The target is RuvA from Pseudomonadota, a subunit of the bacterial complex that drives Holliday junction branch migration. Its binding site here combines glycine-rich loops with neighboring helices and strands.

Target sequence: MIGRIRGKLIEKSPPLICVDVNGIGYDVHVPMNDLYDLPALGEEVTLYTHFVVREDVQQLYGFLNDTERQTFRTLIKITGIGPRTGLAILSGISAEQLASAVEEEDLNLLCKIPGIGKKTAERIILELRGKLGAIVPAATSASPSPAMQRQDITNALMALGYSERELQRVLKELDPAIDVTEGIKQALKLLSK

Starting minibinder, 63 residues with two helices: PPKPYGEGLENLSPAERKEYKELFQAIQETTAYLQDKGYSHDQTERATEKYFVRFMELYPKTQ

Structure prediction before any mutation:
């Protein structure tokens, strides 16, 4: 299992790069997002890798950070998503955009990804709900954003058995600046009507 | 951050734009059909590989 690679970036042929490690050139599949952040040719790169081995396939997938690699590993476990489709997802949207699309049930955005139809998009939403907090680290900022506070309110109410659709109406009536605890209390009052 | 799939098509020639849309449609229709019939993701990816490779050659030009 190849979990990390460090060497000189000697070729860029999107979606492939070649990393020279002490005279061995490794071909690595990378998401389009990471290609823009790679160093110049001849400079050192370190990639978090995922190695796929099958009877007729040996492929190395590489990411600039472990969050992307974990997102990729989570995606390819979903029925209907293989490594090619998982890489296509991360090439077209960030992990943050994916988290938002899952939370908002944005089927249209997901269906624009090559290889993802409605059935697979629904599976992505269902299977990733509540799991993308680990993919997008709980806000690296000093204070949570209003969107993250709404996420916490939504997650708490879903744990109590309410659907996201029921919650959309109620969440619109909450003060955008309300803290999570008061938001939950007010949302529950509105839902009990 | 990259433009979503389906955006930036004005960066393609008229012929490339037509090809992009046709490739996307072929990928989506074939994938949906095969998945509905119970084929695995590996089988559907292999069946659409030629379309996907060409689509991903055009996609960077939309950026």
């Amino acid at each position: 299992m190849i979990g990390r690679i460090r060497g000189k970036l000697i070729e860029k042929s999107p979606p492939l790069i070649c990393v020279d490690v002490n005279g061995i050139g490794y071909d690595v599949h990378v998401p389009m997002n990471d290609l823009y952040d790679l160093p110049a040719l001849g400079e050192e790169v370190t990639l978090y890798t995922h190695f796929v081995v099958r009877e007729d396939v040996q492929q190395l997938y590489g990411f600039l950070n472990d969050t992307e690699r974990q997102t990729f590993r989570t995606l390819i476990k979903i029925t209907g998503i293989g490594p090619r489709t998982g890489l296509a997802i991360l090439s077209g949207i960030s992990a943050e955009q994916l988290a938002s699309a899952v939370e908002e049930e944005d089927l249209n955005l997901l269906c624009k990804i090559p290889g993802i139809g409605k059935k697979t998009a629904e599976r992505i939403i269902l299977e990733l709900r509540g799991k993308l907090g680990a993919i997008v680290p709980a806000a690296t900022s000093a204070s949570p954003s209003p969107a993250m506070q709404r996420q916490d309110i939504t997650n708490a109410l879903m744990a109590l058995g309410y659907s996201e659709r029921e919650l959309q109406r109620v969440l619109k009536e909450l003060d955008p600046a309300i803290d999570v605890t008061e938001g939950i209390k007010q949302a529950l009052k509105l839902l009990s009507k | 951050p990259p433009k979503p799939y389906g955006e930036g098509l004005e960066n393609l020639s008229p012929a490339e734009r037509k090809e992009y849309k046709e490739l996307f449609q072929a990928i989506q229709e074939t994938t949906a059909y095969l998945q509905d019939k119970g084929y695995s993701h590996d089988q559907t990816e292999r069946a659409t590989e030629k379309y996907f490779v060409r689509f991903m050659e055009l996609y960077p030009k939309t950026q």

All structures and outcomes are computed, not measured, and may be mistaken. Each round mutates the incumbent, the best binder so far, and mutations carry forward only when they yield a new incumbent.

## Round 1: Position 5

Problem: The binder's loop residue Y5 hydrogen-bonds to the backbone of target A88 and touches A88, G92, K112, I113 and P114. Is Y to H at position 5 tolerated without loss of affinity?

Solution: No, predicted affinity falls sharply. H5 keeps the hydrogen bond but packs against only I113 and P114, suggesting that the smaller ring underfills this patch.

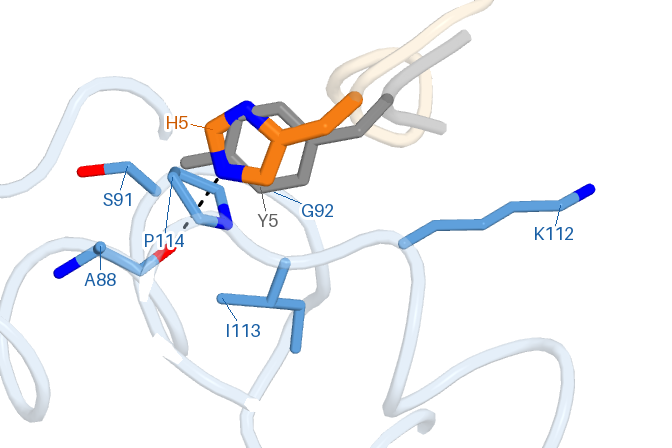
Y to H at position 5, with the old side chain gray, the new one orange, and target residues including A88 and P114 blue. These views use one predicted model apiece and draw its polar contacts as dashes; the description keeps to bonds found in a majority of the models.

## Round 2: Positions 4 and 42

Problem: Binder P4, in the loop, grazes target G92, while D42, in helix 2, forms a salt bridge with target R54. Say we engineer P to M at position 4 and D to Y at position 42. Gain, loss, or no real change in binding?

Solution: A predicted gain, giving a new incumbent. M4 reaches target I93, L109, K112 and I113, while Y42 lies against R54 and V57 and hydrogen-bonds to D56. Both plausibly bury more nonpolar surface, though neither can be credited alone.

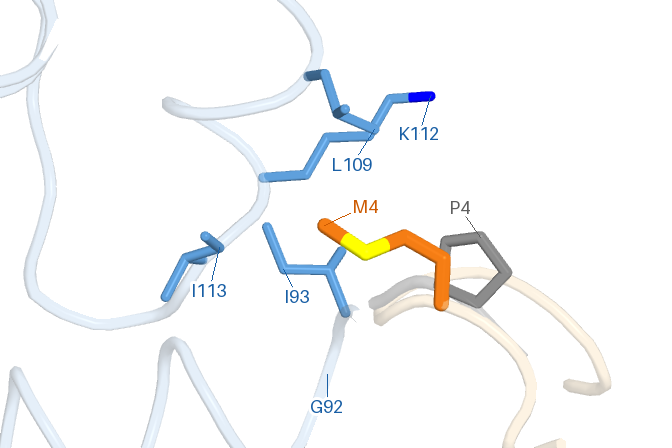
P to M at position 4, with target I93, L109 and I113.

## Round 3: Position 28

Problem: Binder Q28, in helix 1, touches target P114 and hydrogen-bonds to the backbone of C111, I113, G115 and I116. Briefly describe the binding consequence of Q to V at position 28.

Solution: Steep predicted decline. No reliable bound arrangement emerges, probably because valine's short, nonpolar side chain cannot supply those hydrogen bonds.

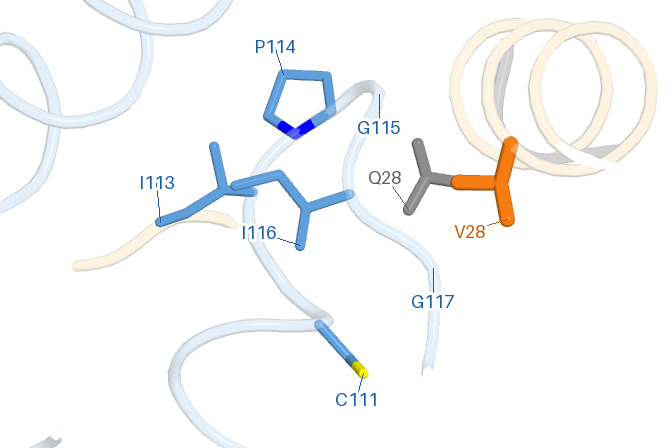
Q to V at position 28, with target C111, G115 and I116.

## Round 4: Position 52

Problem: Binder F52, in helix 2, rests against target R84, A88 and P114. Does F to I at position 52 make a better or a worse binder?

Solution: A worse binder, by prediction. I52 makes no lasting contact, and binder E45 and T48 each lose a hydrogen bond to R84. The ring may both fill space and position that arginine.

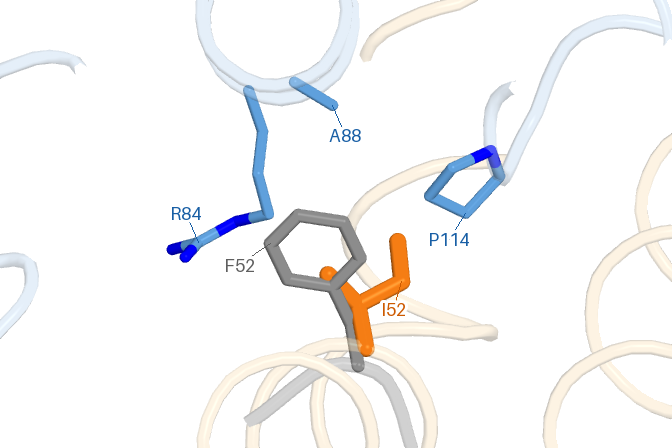
F to I at position 52, with target R84, A88 and P114.

## Round 5: Position 45

Problem: Binder E45, in helix 2, hydrogen-bonds to the backbone of target G82, R84 and T85, and to T85's side chain. Would you expect E to Y at position 45 to loosen the binder's hold?

Solution: Yes, the modelled hold loosens greatly, leaving the binder's placement uncertain. A carboxylate suits the exposed backbone NH groups where a target helix begins, and a bulky ring probably cannot substitute.

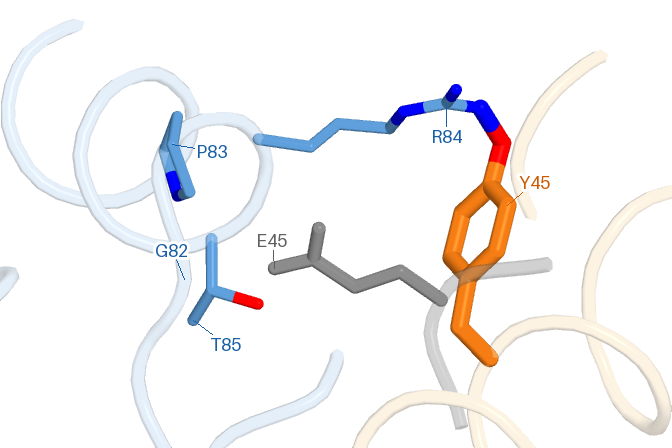
E to Y at position 45, with target G82, R84 and T85.

## Round 6: Positions 24 and 52

Problem: Binder F24, in helix 1, contacts target K112 and P114, while F52 meets target R84, A88 and P114. Does binding get worse or better with F to I at position 24 and F to W at position 52?

Solution: Much worse, the prediction says, with no dependable complex. Removing one ring and enlarging the other may spoil the fit around P114, but their effects cannot be separated.

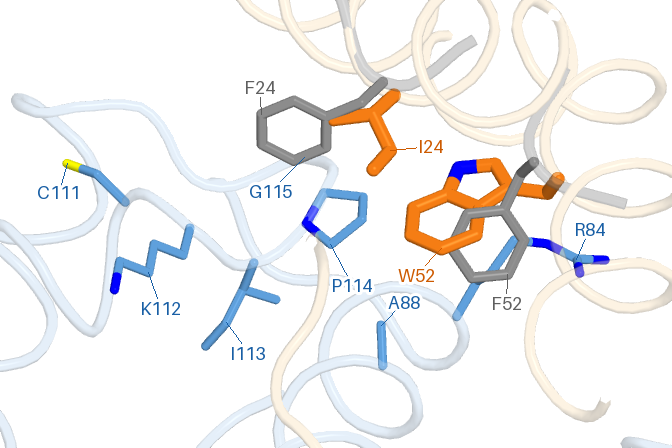
F to I at position 24 and F to W at position 52, with target R84, K112 and P114.

## Round 7: Position 49

Problem: Binder E49, in helix 2, forms a salt bridge with target R84. Is E to W at position 49 tolerated without loss of affinity?

Solution: No, predicted affinity drops heavily, and the binder cannot be placed with confidence. Tryptophan removes the complementary charge and may crowd the arginine.

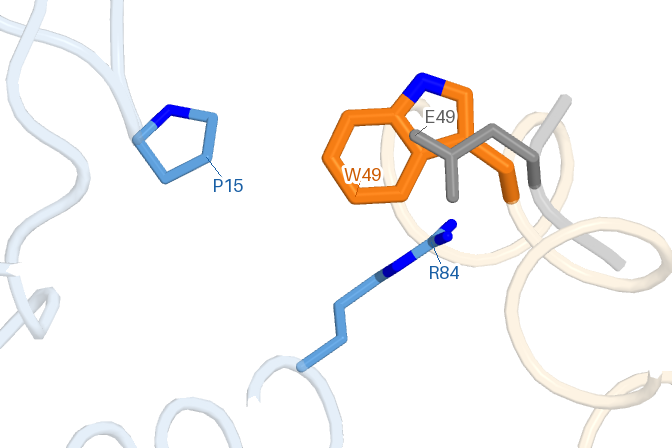
E to W at position 49, with target P15 and R84.

## Round 8: Position 24

Problem: Binder F24 covers target K112 and P114. Say we introduce F to E at position 24. Gain, loss, or no real change?

Solution: A predicted loss. E24 only brushes K112 and leaves P114. An opposite charge near the lysine apparently cannot replace nonpolar packing.

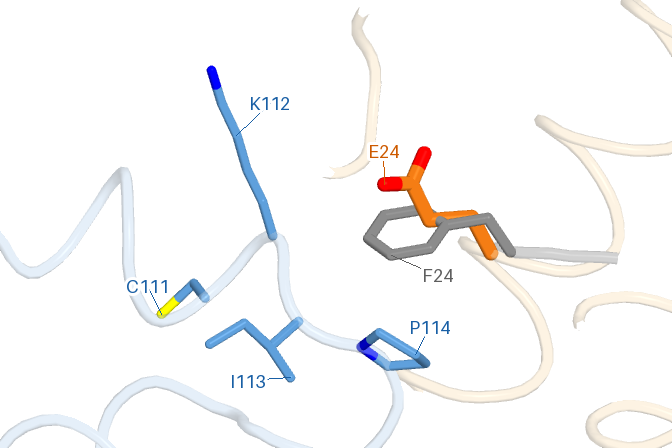
F to E at position 24, with target K112 and P114.

## Round 9: Positions 24 and 35

Problem: In binder helix 1, F24 touches target K112 and P114, and Q35 hydrogen-bonds to target T120 and the G80 backbone. What is predicted for binding after F to L at position 24 and Q to Y at position 35?

Solution: Decline. L24 keeps both partners, and Y35 keeps the G80 bond but loses T120. Binder M4 and T31 also lose some packing. The smaller leucine, the missing hydrogen bond or both could be responsible.

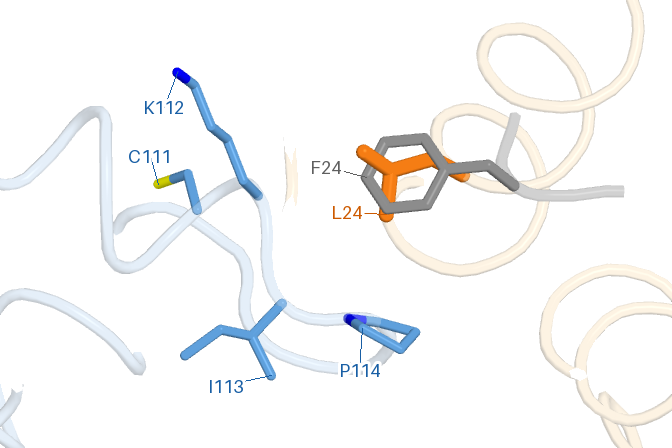
F to L at position 24, with target K112 and P114.

## Round 10: Positions 42 and 52

Problem: Binder Y42 engages target R54, D56 and V57, and binder F52 meets R84, A88 and P114. Do Y to H at position 42 and F to Q at position 52 make a better or a worse binder?

Solution: A far worse binder is predicted, with no trustworthy bound structure. Losing the F52 ring is a plausible cause given round 4, although H42 may contribute.

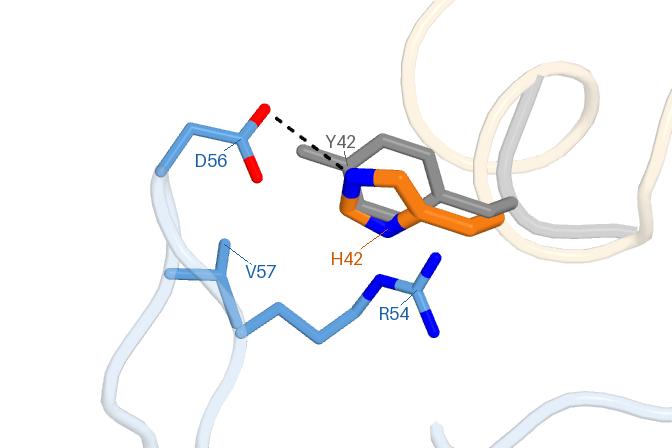
Y to H at position 42, with target R54, D56 and V57.

## Round 11: Positions 27 and 45

Problem: Binder I27, in helix 1, touches target P114, while E45 bonds to target G82, R84 and T85. Would you expect I to Y at position 27 and E to Q at position 45 to loosen the hold?

Solution: Yes, the computed hold is much looser, and no clear docking emerges. Crowding at P114 or the loss of E45's charge could explain it.

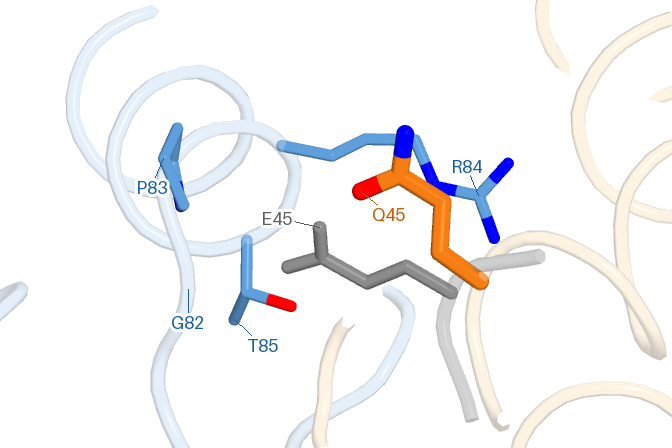
E to Q at position 45, with target G82, R84 and T85.

## Round 12: Position 28

Problem: Binder Q28 hydrogen-bonds to the target backbone around P114. Does binding get worse or better with Q to M at position 28?

Solution: Far worse, by prediction. M28 lies against target P114, G115 and I116 without those bonds, and binder Q35 loses its bond to T120. Similar length seems no substitute for an amide.

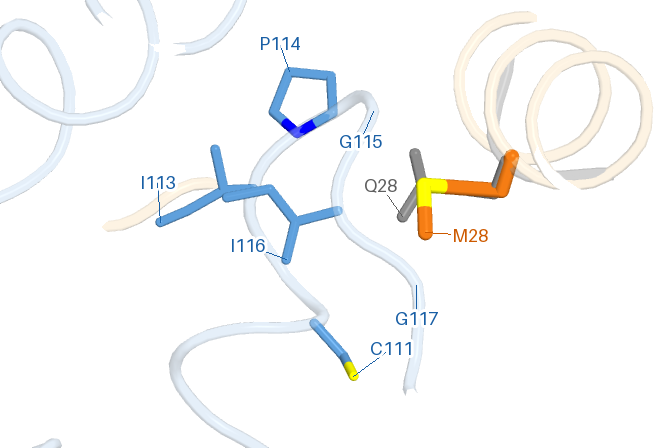
Q to M at position 28, with target P114, G115 and I116.

## Round 13: Positions 45 and 49

Problem: Binder E45 bonds to target G82, R84 and T85, and binder E49 pairs with R84. Are E to N at position 45 and E to Q at position 49 tolerated without loss of affinity?

Solution: No, the predicted loss is large. Both amides hydrogen-bond to R84, but the salt bridge and the G82 and T85 bonds disappear. Charge and reach probably matter, though each mutation's share is unknown.

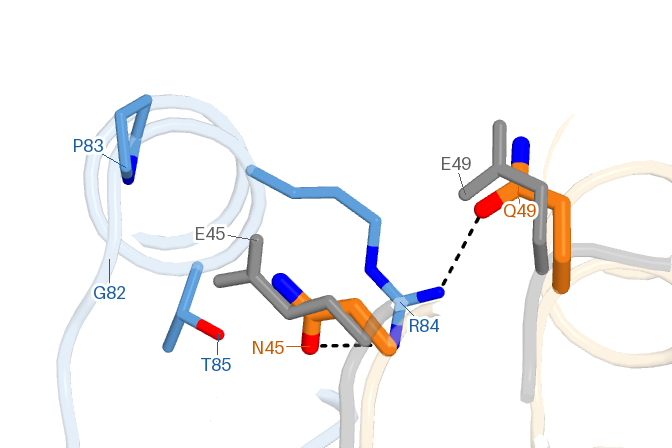
E to N at position 45 and E to Q at position 49, with target G82, R84 and T85.

## Round 14: Positions 27 and 42

Problem: Binder I27 contacts target P114, and Y42 contacts target R54, D56 and V57. Say we make I to T at position 27 and Y to I at position 42. Gain, loss, or no real change?

Solution: No real change is predicted, so the incumbent stays. T27 skims P114 and G115, I42 retains only R54, and binder E45 loses some contacts. These thinner contacts do not explain the unchanged outcome.

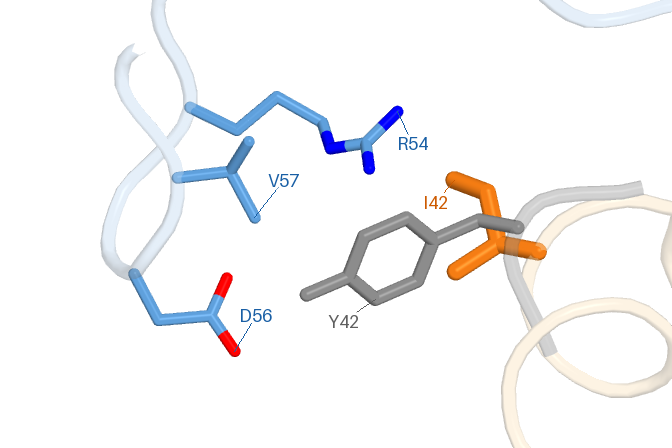
Y to I at position 42, with target R54, D56 and V57.

## Round 15: Position 60

Problem: Binder P60, late in helix 2, leans on target M32. What is the predicted binding consequence of P to A at position 60?

Solution: Improvement. This becomes the incumbent, although A60 scarcely reaches M32 and binder H41 loses contact with target G80. The contacts offer no explanation; alanine may simply suit a helix better than proline.

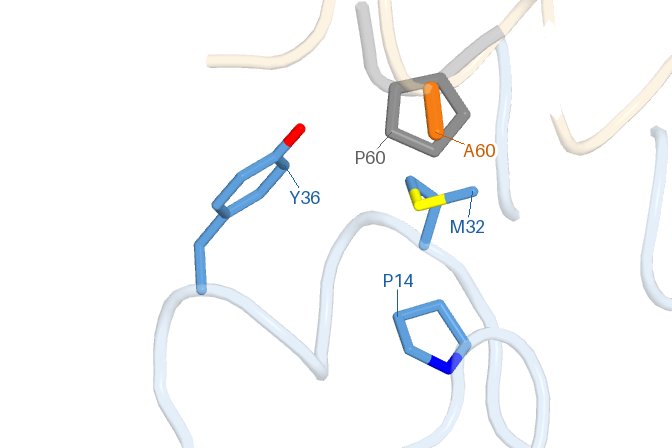
P to A at position 60, with target M32 and Y36.

## Round 16: Position 28

Problem: In the new incumbent, Q28 still bonds to the backbone of target C111, I113, G115 and I116. Does Q to M at position 28 make this a better or a worse binder?

Solution: A worse binder, as modelled. M28 again touches P114, G115 and I116 without hydrogen bonding, reinforcing the inference that this loop needs a polar partner.

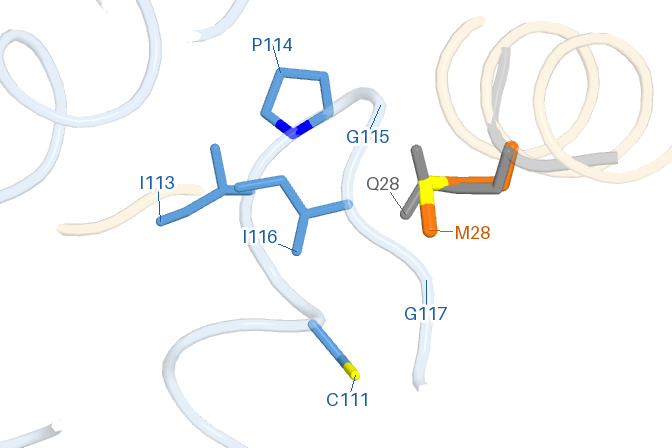
Q to M at position 28, with target C111, P114 and I116.

## Round 17: Position 41

Problem: Binder H41, early in helix 2, sits against target I81 and G82. Would you expect H to D at position 41 to loosen the hold?

Solution: No, the predicted hold tightens, and the mutation is kept. D41 nestles against target G80 and I81 and hydrogen-bonds to their backbone. A compact carboxylate likely suits this loop's NH groups.

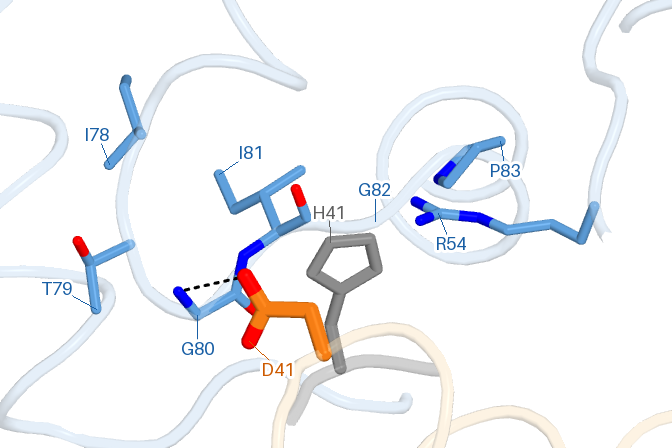
H to D at position 41, with target G80, I81 and G82.

## What the target wants

The best design overall: PPKMYGEGLENLSPAERKEYKELFQAIQETTAYLQDKGYSDYQTERATEKYFVRFMELYAKTQ

It carries M4, D41, Y42 and A60, and is predicted to bind far better than the starting design.

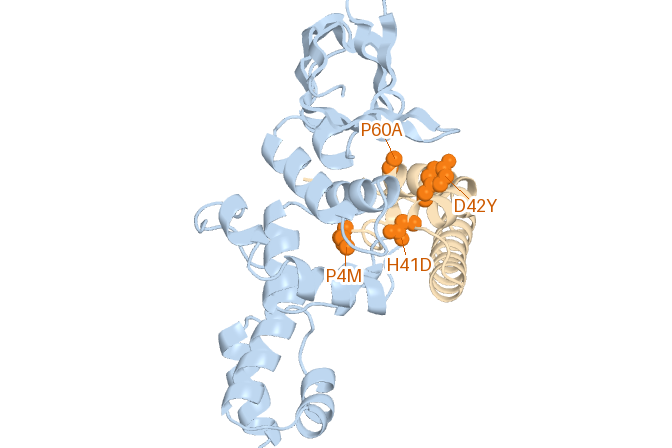
The final complex, with the target pale blue, the binder pale orange, and side chains that differ from the start as orange spheres.

The predictions favor polar partners for exposed target backbone: an amide at binder Q28 for the loop around P114, and carboxylates at binder D41 and E45 for the stretch from G80 to T85. They also favor acidic E49 opposite target R84.

Around target P114, they favor the binder's aromatic Y5, F24 and F52. Binder M4 and Y42 help as a pair, probably through added packing, though positions 27 and 42 show some latitude. Alanine is preferred to proline at position 60.

They argue against replacing Q28 with nonpolar residues, exchanging E45 or E49 for rings, neutralizing both acids, or shrinking the aromatic side chains around P114.